Client: My target is an acyl carrier protein from Hyphomicrobiales: MLEGIEPDTLERLLDLVAKEGMVERDALKPDASFEDLGIESADMVVILMAIEEEFGVYIPVDGELAEATTVGDFLKVLSERMKEGAA

The starting binder is this nanobody: QLQLVESGGGLVQAGGSMRLSCAASGTISSYWIGWHRQAPGKQRELVAKIWGGSTGVDDSVKGRFTISRDNTKNTVYLQMNSLKVEDTAVYYCAAYDISYTYQEYWGQGTQVTVSS

Predicted complex (target, then binder):
Amino acid sequence: MLEGIEPDTLERLLDLVAKEGMVERDALKPDASFEDLGIESADMVVILMAIEEEFGVYIPVDGELAEATTVGDFLKVLSERMKEGAA
Amino acid sequence: QLQLVESGGGLVQAGGSMRLSCAASGTISSYWIGWHRQAPGKQRELVAKIWGGSTGVDDSVKGRFTISRDNTKNTVYLQMNSLKVEDTAVYYCAAYDISYTYQEYWGQGTQVTVSS
Repeated sequence: MLEGIEPDTLERLLDLVAKEGMVERDALKPDASFEDLGIESADMVVILMAIEEEFGVYIPVDGELAEATTVGDFLKVLSERMKEGAA
Repeated sequence: QLQLVESGGGLVQAGGSMRLSCAASGTISSYWIGWHRQAPGKQRELVAKIWGGSTGVDDSVKGRFTISRDNTKNTVYLQMNSLKVEDTAVYYCAAYDISYTYQEYWGQGTQVTVSS
């Protein structure tokens, strides 16, 4: 379980990513790559816009997320941002 | 300020087809465009998107819905075939400026009702 993300919030987050990224919820495994999921960089921007609207968490695309290639990488970056916002 | 107007909705029998149009007040070629829908009592969901030469549709409508656009008419289309009662919803067109202002623009929606 990622530190800084409540289990219910994690489920809501993953549901949002699946809906906005147009992928099966079960396909969002930690080792799944965004490329294999068919999520292009433009799609990721729209997903991030939806995350900011729903959760109030801003994630810049050109920082640590630029090196995130898997769902697990993405969740790690998000977890760090949520800890910073909560602090 | 981009304005979007949806049209083409209405009542259709299950198994039927319908094409929705989203007319934009300006050039749309640089926008990520999505069709969303919201059924009564449900959250709005993305059902189709188009960006550049790339398109995608939600699994629930795969093989039935196709998104396309005509840049000369500043119009995006959603072709809906083999309609089901569960496709009943208000359909919204949305345009996202992902390269400049990170702003989103929405139409007012068009009702699609699928009868059994």

How does it sit on the target?

Consultant: Every structure and outcome here is a computational estimate, with no measurement behind it. Numbering runs sequentially along each chain, without an antibody scheme.

The binder's W32 in CDR1, W51 in CDR2, and Y96, I98 and Y102 in CDR3 cover a nonpolar helical patch made of target A42, V45, V46 and M49. Binder W32 and K49 also engage target D43, and binder S54 hydrogen-bonds to target E40. Framework L46 rests against target E20 and M22. Binder D59 and E104 lie near like charges, target E24 and E53 respectively. This design is our first baseline.

Client: What happens with W32->F and Y96->L?

Consultant: That variant is expected to be a much weaker binder. In the baseline, W32 lies against target A42 and V46 and hydrogen-bonds to D43, while Y96 covers target V46 and M49. Phenylalanine lacks the indole's hydrogen-bond donor, and leucine has no ring. The variant cannot be placed reliably, and either substitution could be responsible.

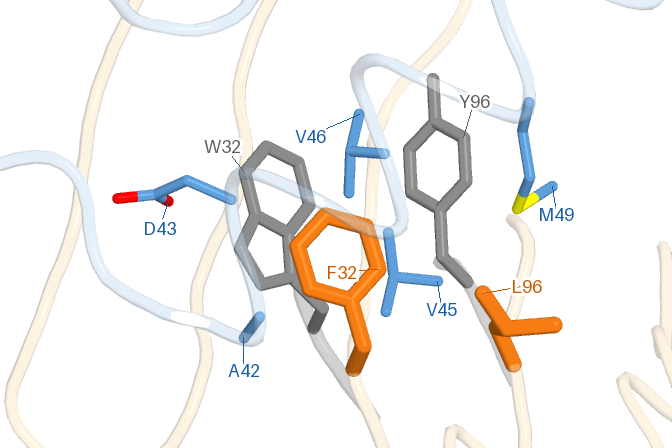
W32->F and Y96->L beside target A42, D43, V46 and M49, with old side chains gray, new ones orange and target residues blue. Dashes in these pictures mark polar contacts in a single prediction; the discussion ignores those that don't recur across predictions.

Client: And Y96->V with I98->L, both in CDR3?

Consultant: Predicted binding is about the same, so the baseline stays. V96 keeps target M49 but gives up V46, and L98 meets target A42 and V45 as isoleucine does. Binder K49 gains a hydrogen bond to the backbone of target G21, and binder E104 is no longer near target E53. Those shifts may offset the smaller side chain at 96.

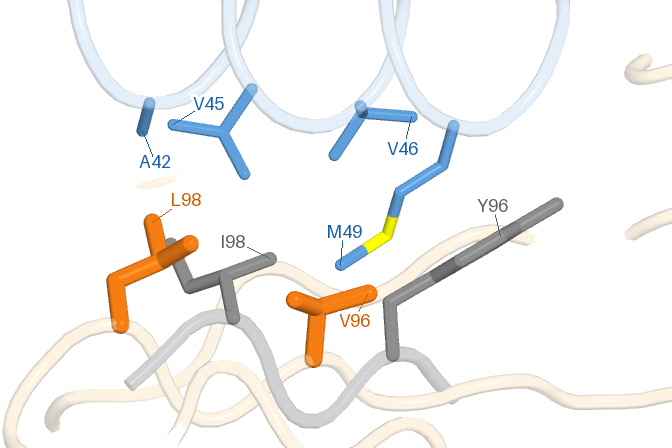
Y96->V and I98->L with target A42, V45, V46 and M49.

Client: What about W51->S alone?

Consultant: It is expected to be a weaker binder. The CDR2 tryptophan rests on target A42, and with serine there is no dependable model of the complex. Alanine offers only a methyl group, so a broad ring may be needed to cover it.

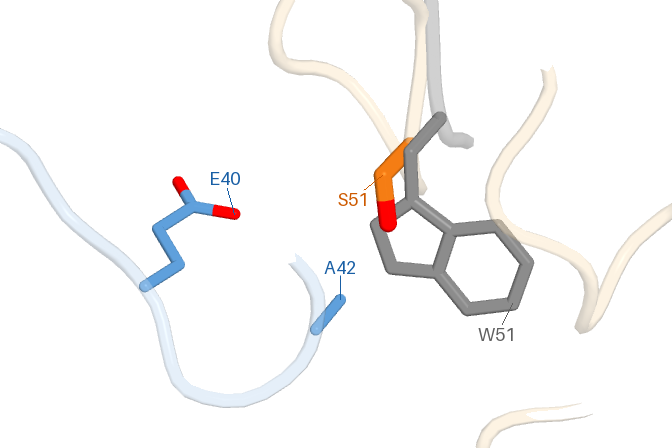
W51->S near target E40 and A42.

Client: How does W51->Y with Q103->R fare?

Consultant: This one is expected to be a much stronger binder, and both substitutions enter the baseline. Y51 keeps the contact with target A42, and R103 in CDR3 only grazes target M49, as glutamine does. Binder K49 adds a salt bridge to target E40, while binder L46 leaves target E20. The smaller ring may let K49 reach E40, but neither substitution is tested alone, so neither can take the credit.

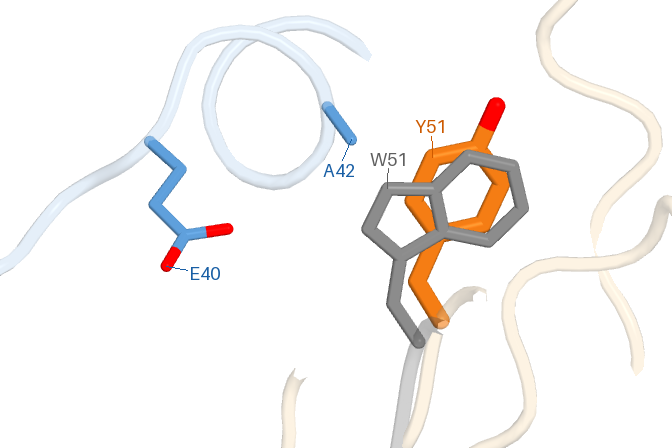
W51->Y near target E40 and A42.

Client: From there, what do K49->Y and Y51->W do?

Consultant: They are expected to make a far weaker binder. The nanobody adopts a different pose, with Y49 against target L2 and W51 among target residues including L10, P30, V71 and L75. K49's contact with target M22 and its salt bridges to E40 and D43 are gone. Since the starting design holds the original site with W51, losing the positive charge is the likelier cause of the move.

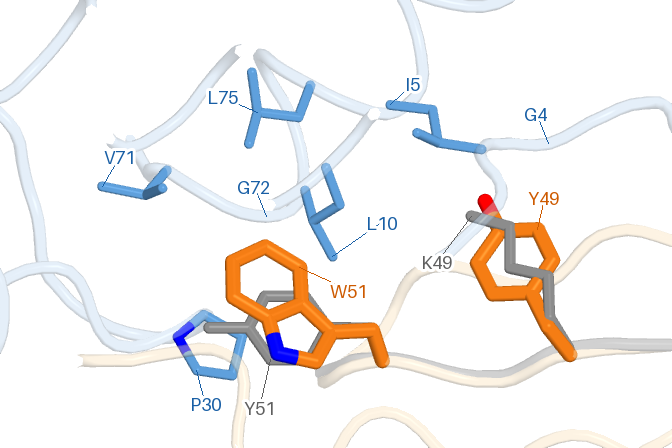
K49->Y and Y51->W, with the old binder laid onto the new pose, near target L10, P30, V71 and L75.

Client: Suppose we take Y51->E with Y96->L.

Consultant: Expect a much weaker binder, with no trustworthy placement. The rings covering target A42, V46 and M49 are removed together. Glutamate also brings negative charge toward target E40 and D43, which could add repulsion.

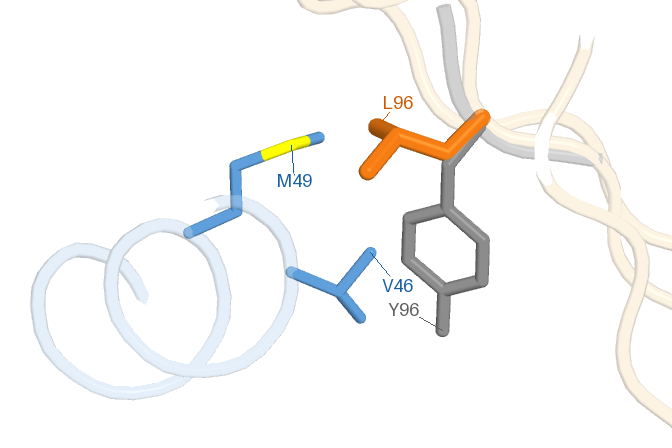
Y96->L, with the variant laid onto the earlier design's pose, beside target V46 and M49.

Client: What does Y96->L do by itself?

Consultant: Alone, it is still expected to give a much weaker binder. L96 retains target M49 but loses V46, and binder K49 loses its bridge to target E40. New salt bridges from binder E45 and D58 to target K19 apparently do not compensate. In this baseline, tyrosine's reach may help seat the whole interface.

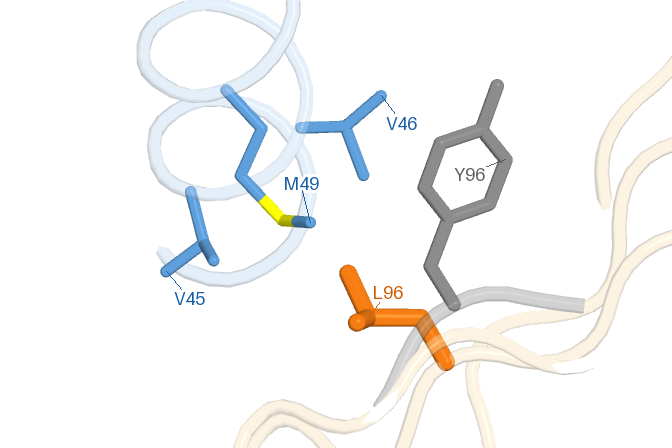
Y96->L with target V45, V46 and M49.

Client: And if Y96->L comes with I98->L?

Consultant: Again the prediction is a far weaker binder. L96 touches target V45 and M49 instead of V46 and M49, while L98 keeps target A42 and V45. Binder K49 gains a hydrogen bond to the backbone of target G21 but loses E40. The starting design has no such bridge to lose, which might explain why it tolerates the similar pair with valine at 96.

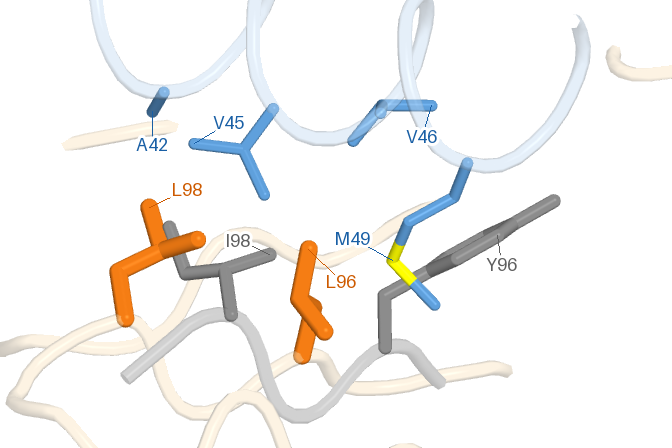
Y96->L and I98->L with target A42, V45, V46 and M49.

Client: How about S54->M and Y96->D?

Consultant: That pair is expected to bind much more weakly, and its position on the target is uncertain. Methionine in CDR2 lacks the hydroxyl that serine can offer target E40. Aspartate puts a charge where tyrosine covers nonpolar target V46 and M49. Either could be costly.

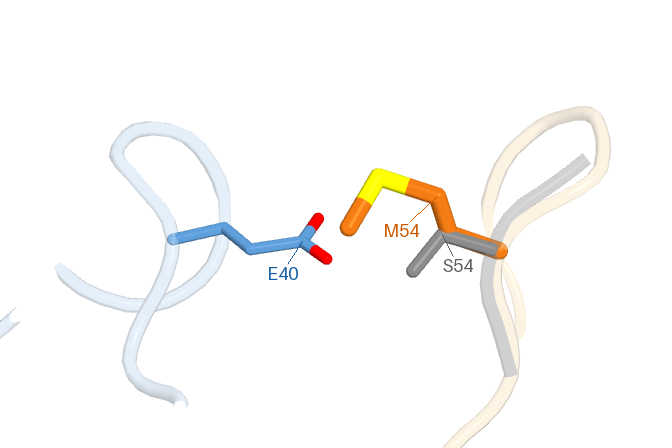
S54->M, with the variant laid onto the earlier design's pose, beside target E40.

Client: What comes of W32->F with I98->Y?

Consultant: A much weaker binder is expected, and no convincing complex emerges. Phenylalanine cannot reproduce the indole's hydrogen bonding to target D43, and tyrosine may be too bulky where I98 meets target A42 and V45. Both variants carrying F32 fare poorly, but each has a second substitution.

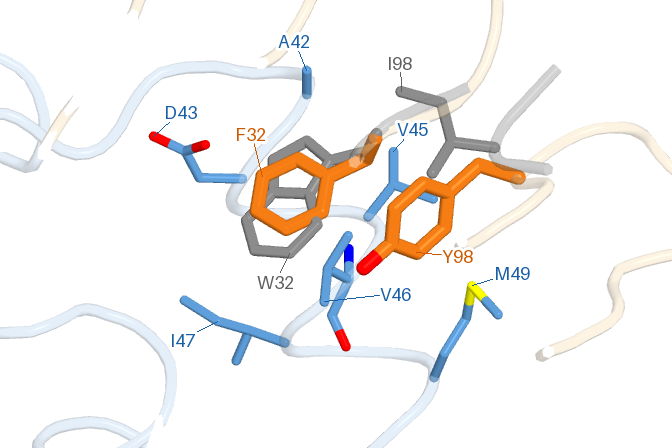
W32->F and I98->Y, with the variant laid onto the earlier design's pose, near target A42, D43, V45 and V46.

Client: And Y96->A?

Consultant: It is expected to be a far weaker binder. Alanine only brushes target V46 and no longer reaches M49, and binder K49 again loses its bridge to target E40. Along with the single leucine substitution, this suggests that the baseline depends on a large side chain spanning that stretch of helix.

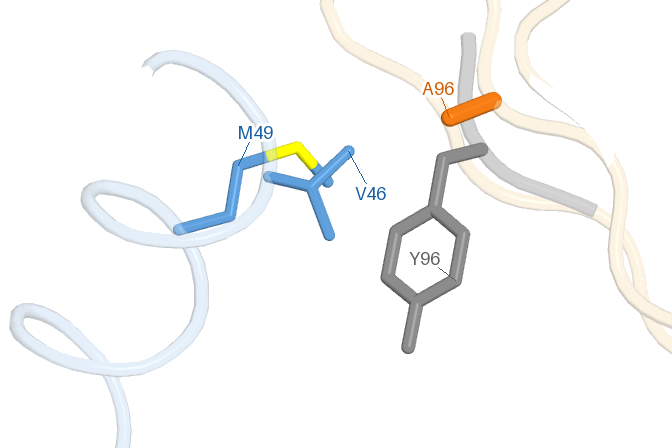
Y96->A with target V46 and M49.

Client: What does G56->K in CDR2 do?

Consultant: The variant is expected to be a stronger binder and becomes the baseline. Glycine scarcely reaches target M22. Lysine lies along it and hydrogen-bonds to the backbone of target G21, M22, L37 and G38, while binder L46 regains target E20. G21 and L37 sit where helices give way to loops, and the free carbonyls typical of such places probably suit lysine's positive tip.

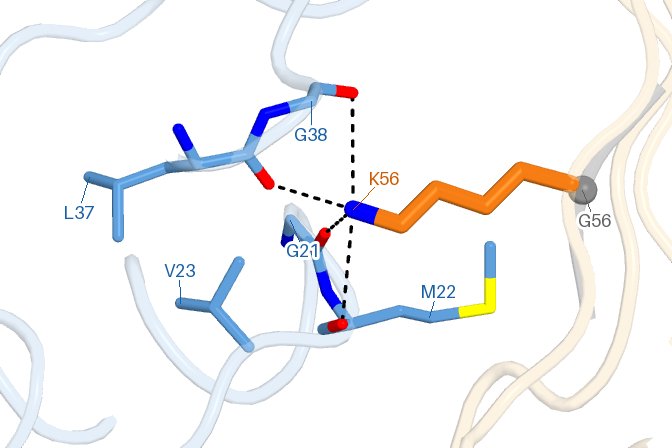
G56->K with target G21, M22, V23, L37 and G38.

Client: On that baseline, what about S54->M with K56->M?

Consultant: Binding is predicted to be much weaker, without a reliable pose. Methionine is long like lysine but cannot donate its hydrogen bonds to the target backbone. Replacing S54 also removes a partner for target E40, so the loss may come from either position.

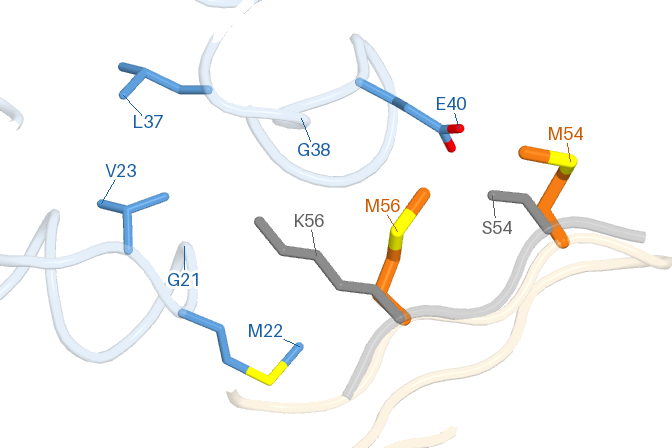
S54->M and K56->M, with the variant laid onto the earlier design's pose, near target G21, M22, L37, G38 and E40.

Client: And Y51->L with K56->M?

Consultant: This too is expected to be a much weaker binder, and its contacts cannot be assigned with confidence. It gives up both the ring over target A42 and the amino group that reaches the target backbone. Their separate costs are unknown.

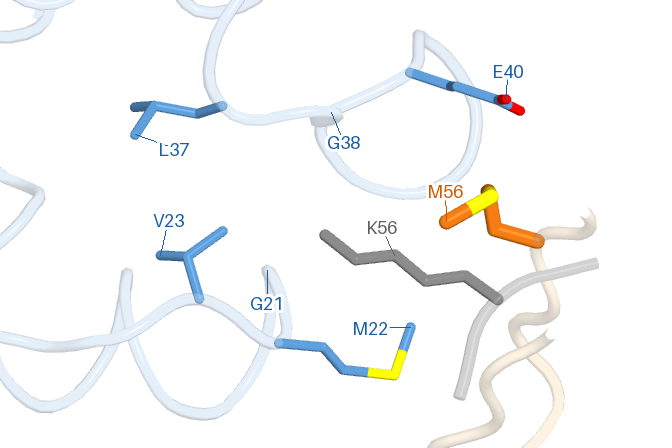
K56->M with target G21, M22, L37, G38 and E40.

Client: What is the effect of D58->T?

Consultant: Expected binding is essentially unchanged, and the baseline keeps D58. Either side chain at this CDR2 position leans on target M22, so the contact does not appear to need a charge.

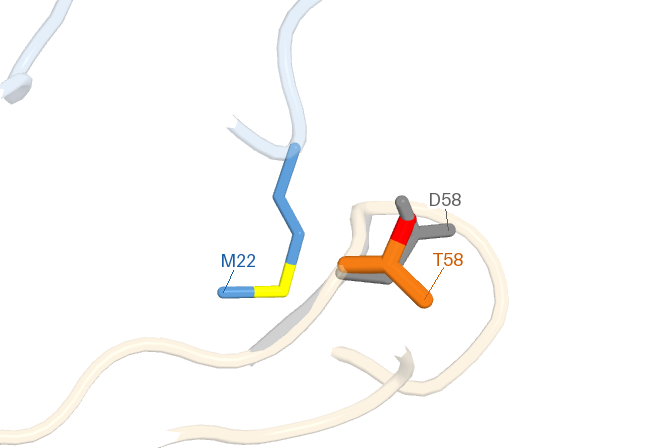
D58->T beside target M22.

Client: How does K56->T with E104->Y compare?

Consultant: It is expected to be a much weaker binder. T56 still touches target M22 but loses the backbone hydrogen bonds, and binder K49 comes away from M22. In CDR3, Y104 replaces the like-charge pairing with a hydrogen bond to target E53 and lies against M49 and E53. That looks favorable, so I suspect the loss of K56, though the pair does not isolate it.

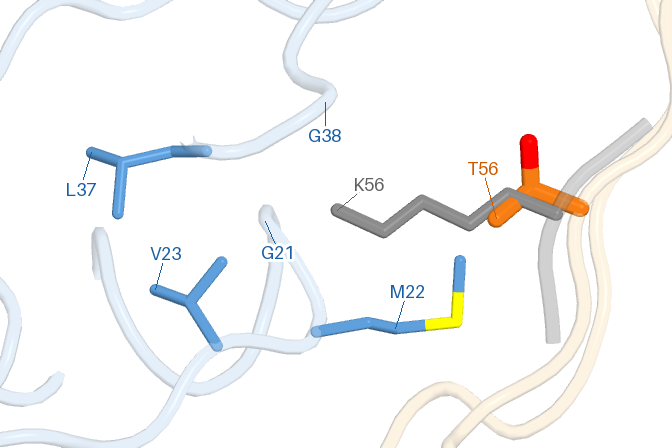
K56->T with target G21, M22, V23, L37 and G38.

Client: Which design ranks highest overall?

Consultant: The one carrying W51->Y, G56->K and Q103->R: QLQLVESGGGLVQAGGSMRLSCAASGTISSYWIGWHRQAPGKQRELVAKIYGGSTKVDDSVKGRFTISRDNTKNTVYLQMNSLKVEDTAVYYCAAYDISYTYREYWGQGTQVTVSS

It is expected to be a much stronger binder than the start, and its interface is modelled with confidence.

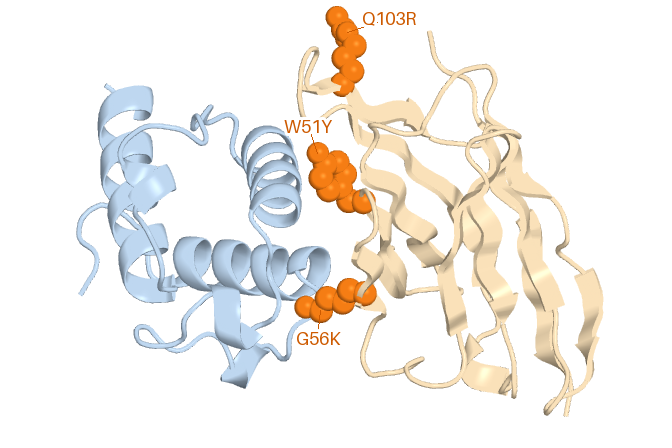
The whole final complex, with the target pale blue, the binder pale orange and the side chains that differ from the start as orange spheres.

Client: So what does this target want from a binder?

Consultant: The predictions favor aromatic and nonpolar cover for target A42, V45, V46 and M49, supplied by binder W32, Y51, Y96, I98 and Y102. Beside that patch they favor positive charges and hydrogen-bond donors: K49 for target E40 and D43, S54 for target E40, and K56 for the target backbone around M22 and G38. Binder position 58 accepts threonine, and R103 is retained without a clear role in the contacts.

They disfavor shrinking Y51 or W51 to a small or nonaromatic side chain, and replacing Y96 with leucine or alanine, although valine at 96 is tolerated alongside L98 in the starting design. Removing the donors at binder positions 32, 49, 54 or 56 also looks risky, though those losses are seen only in paired substitutions.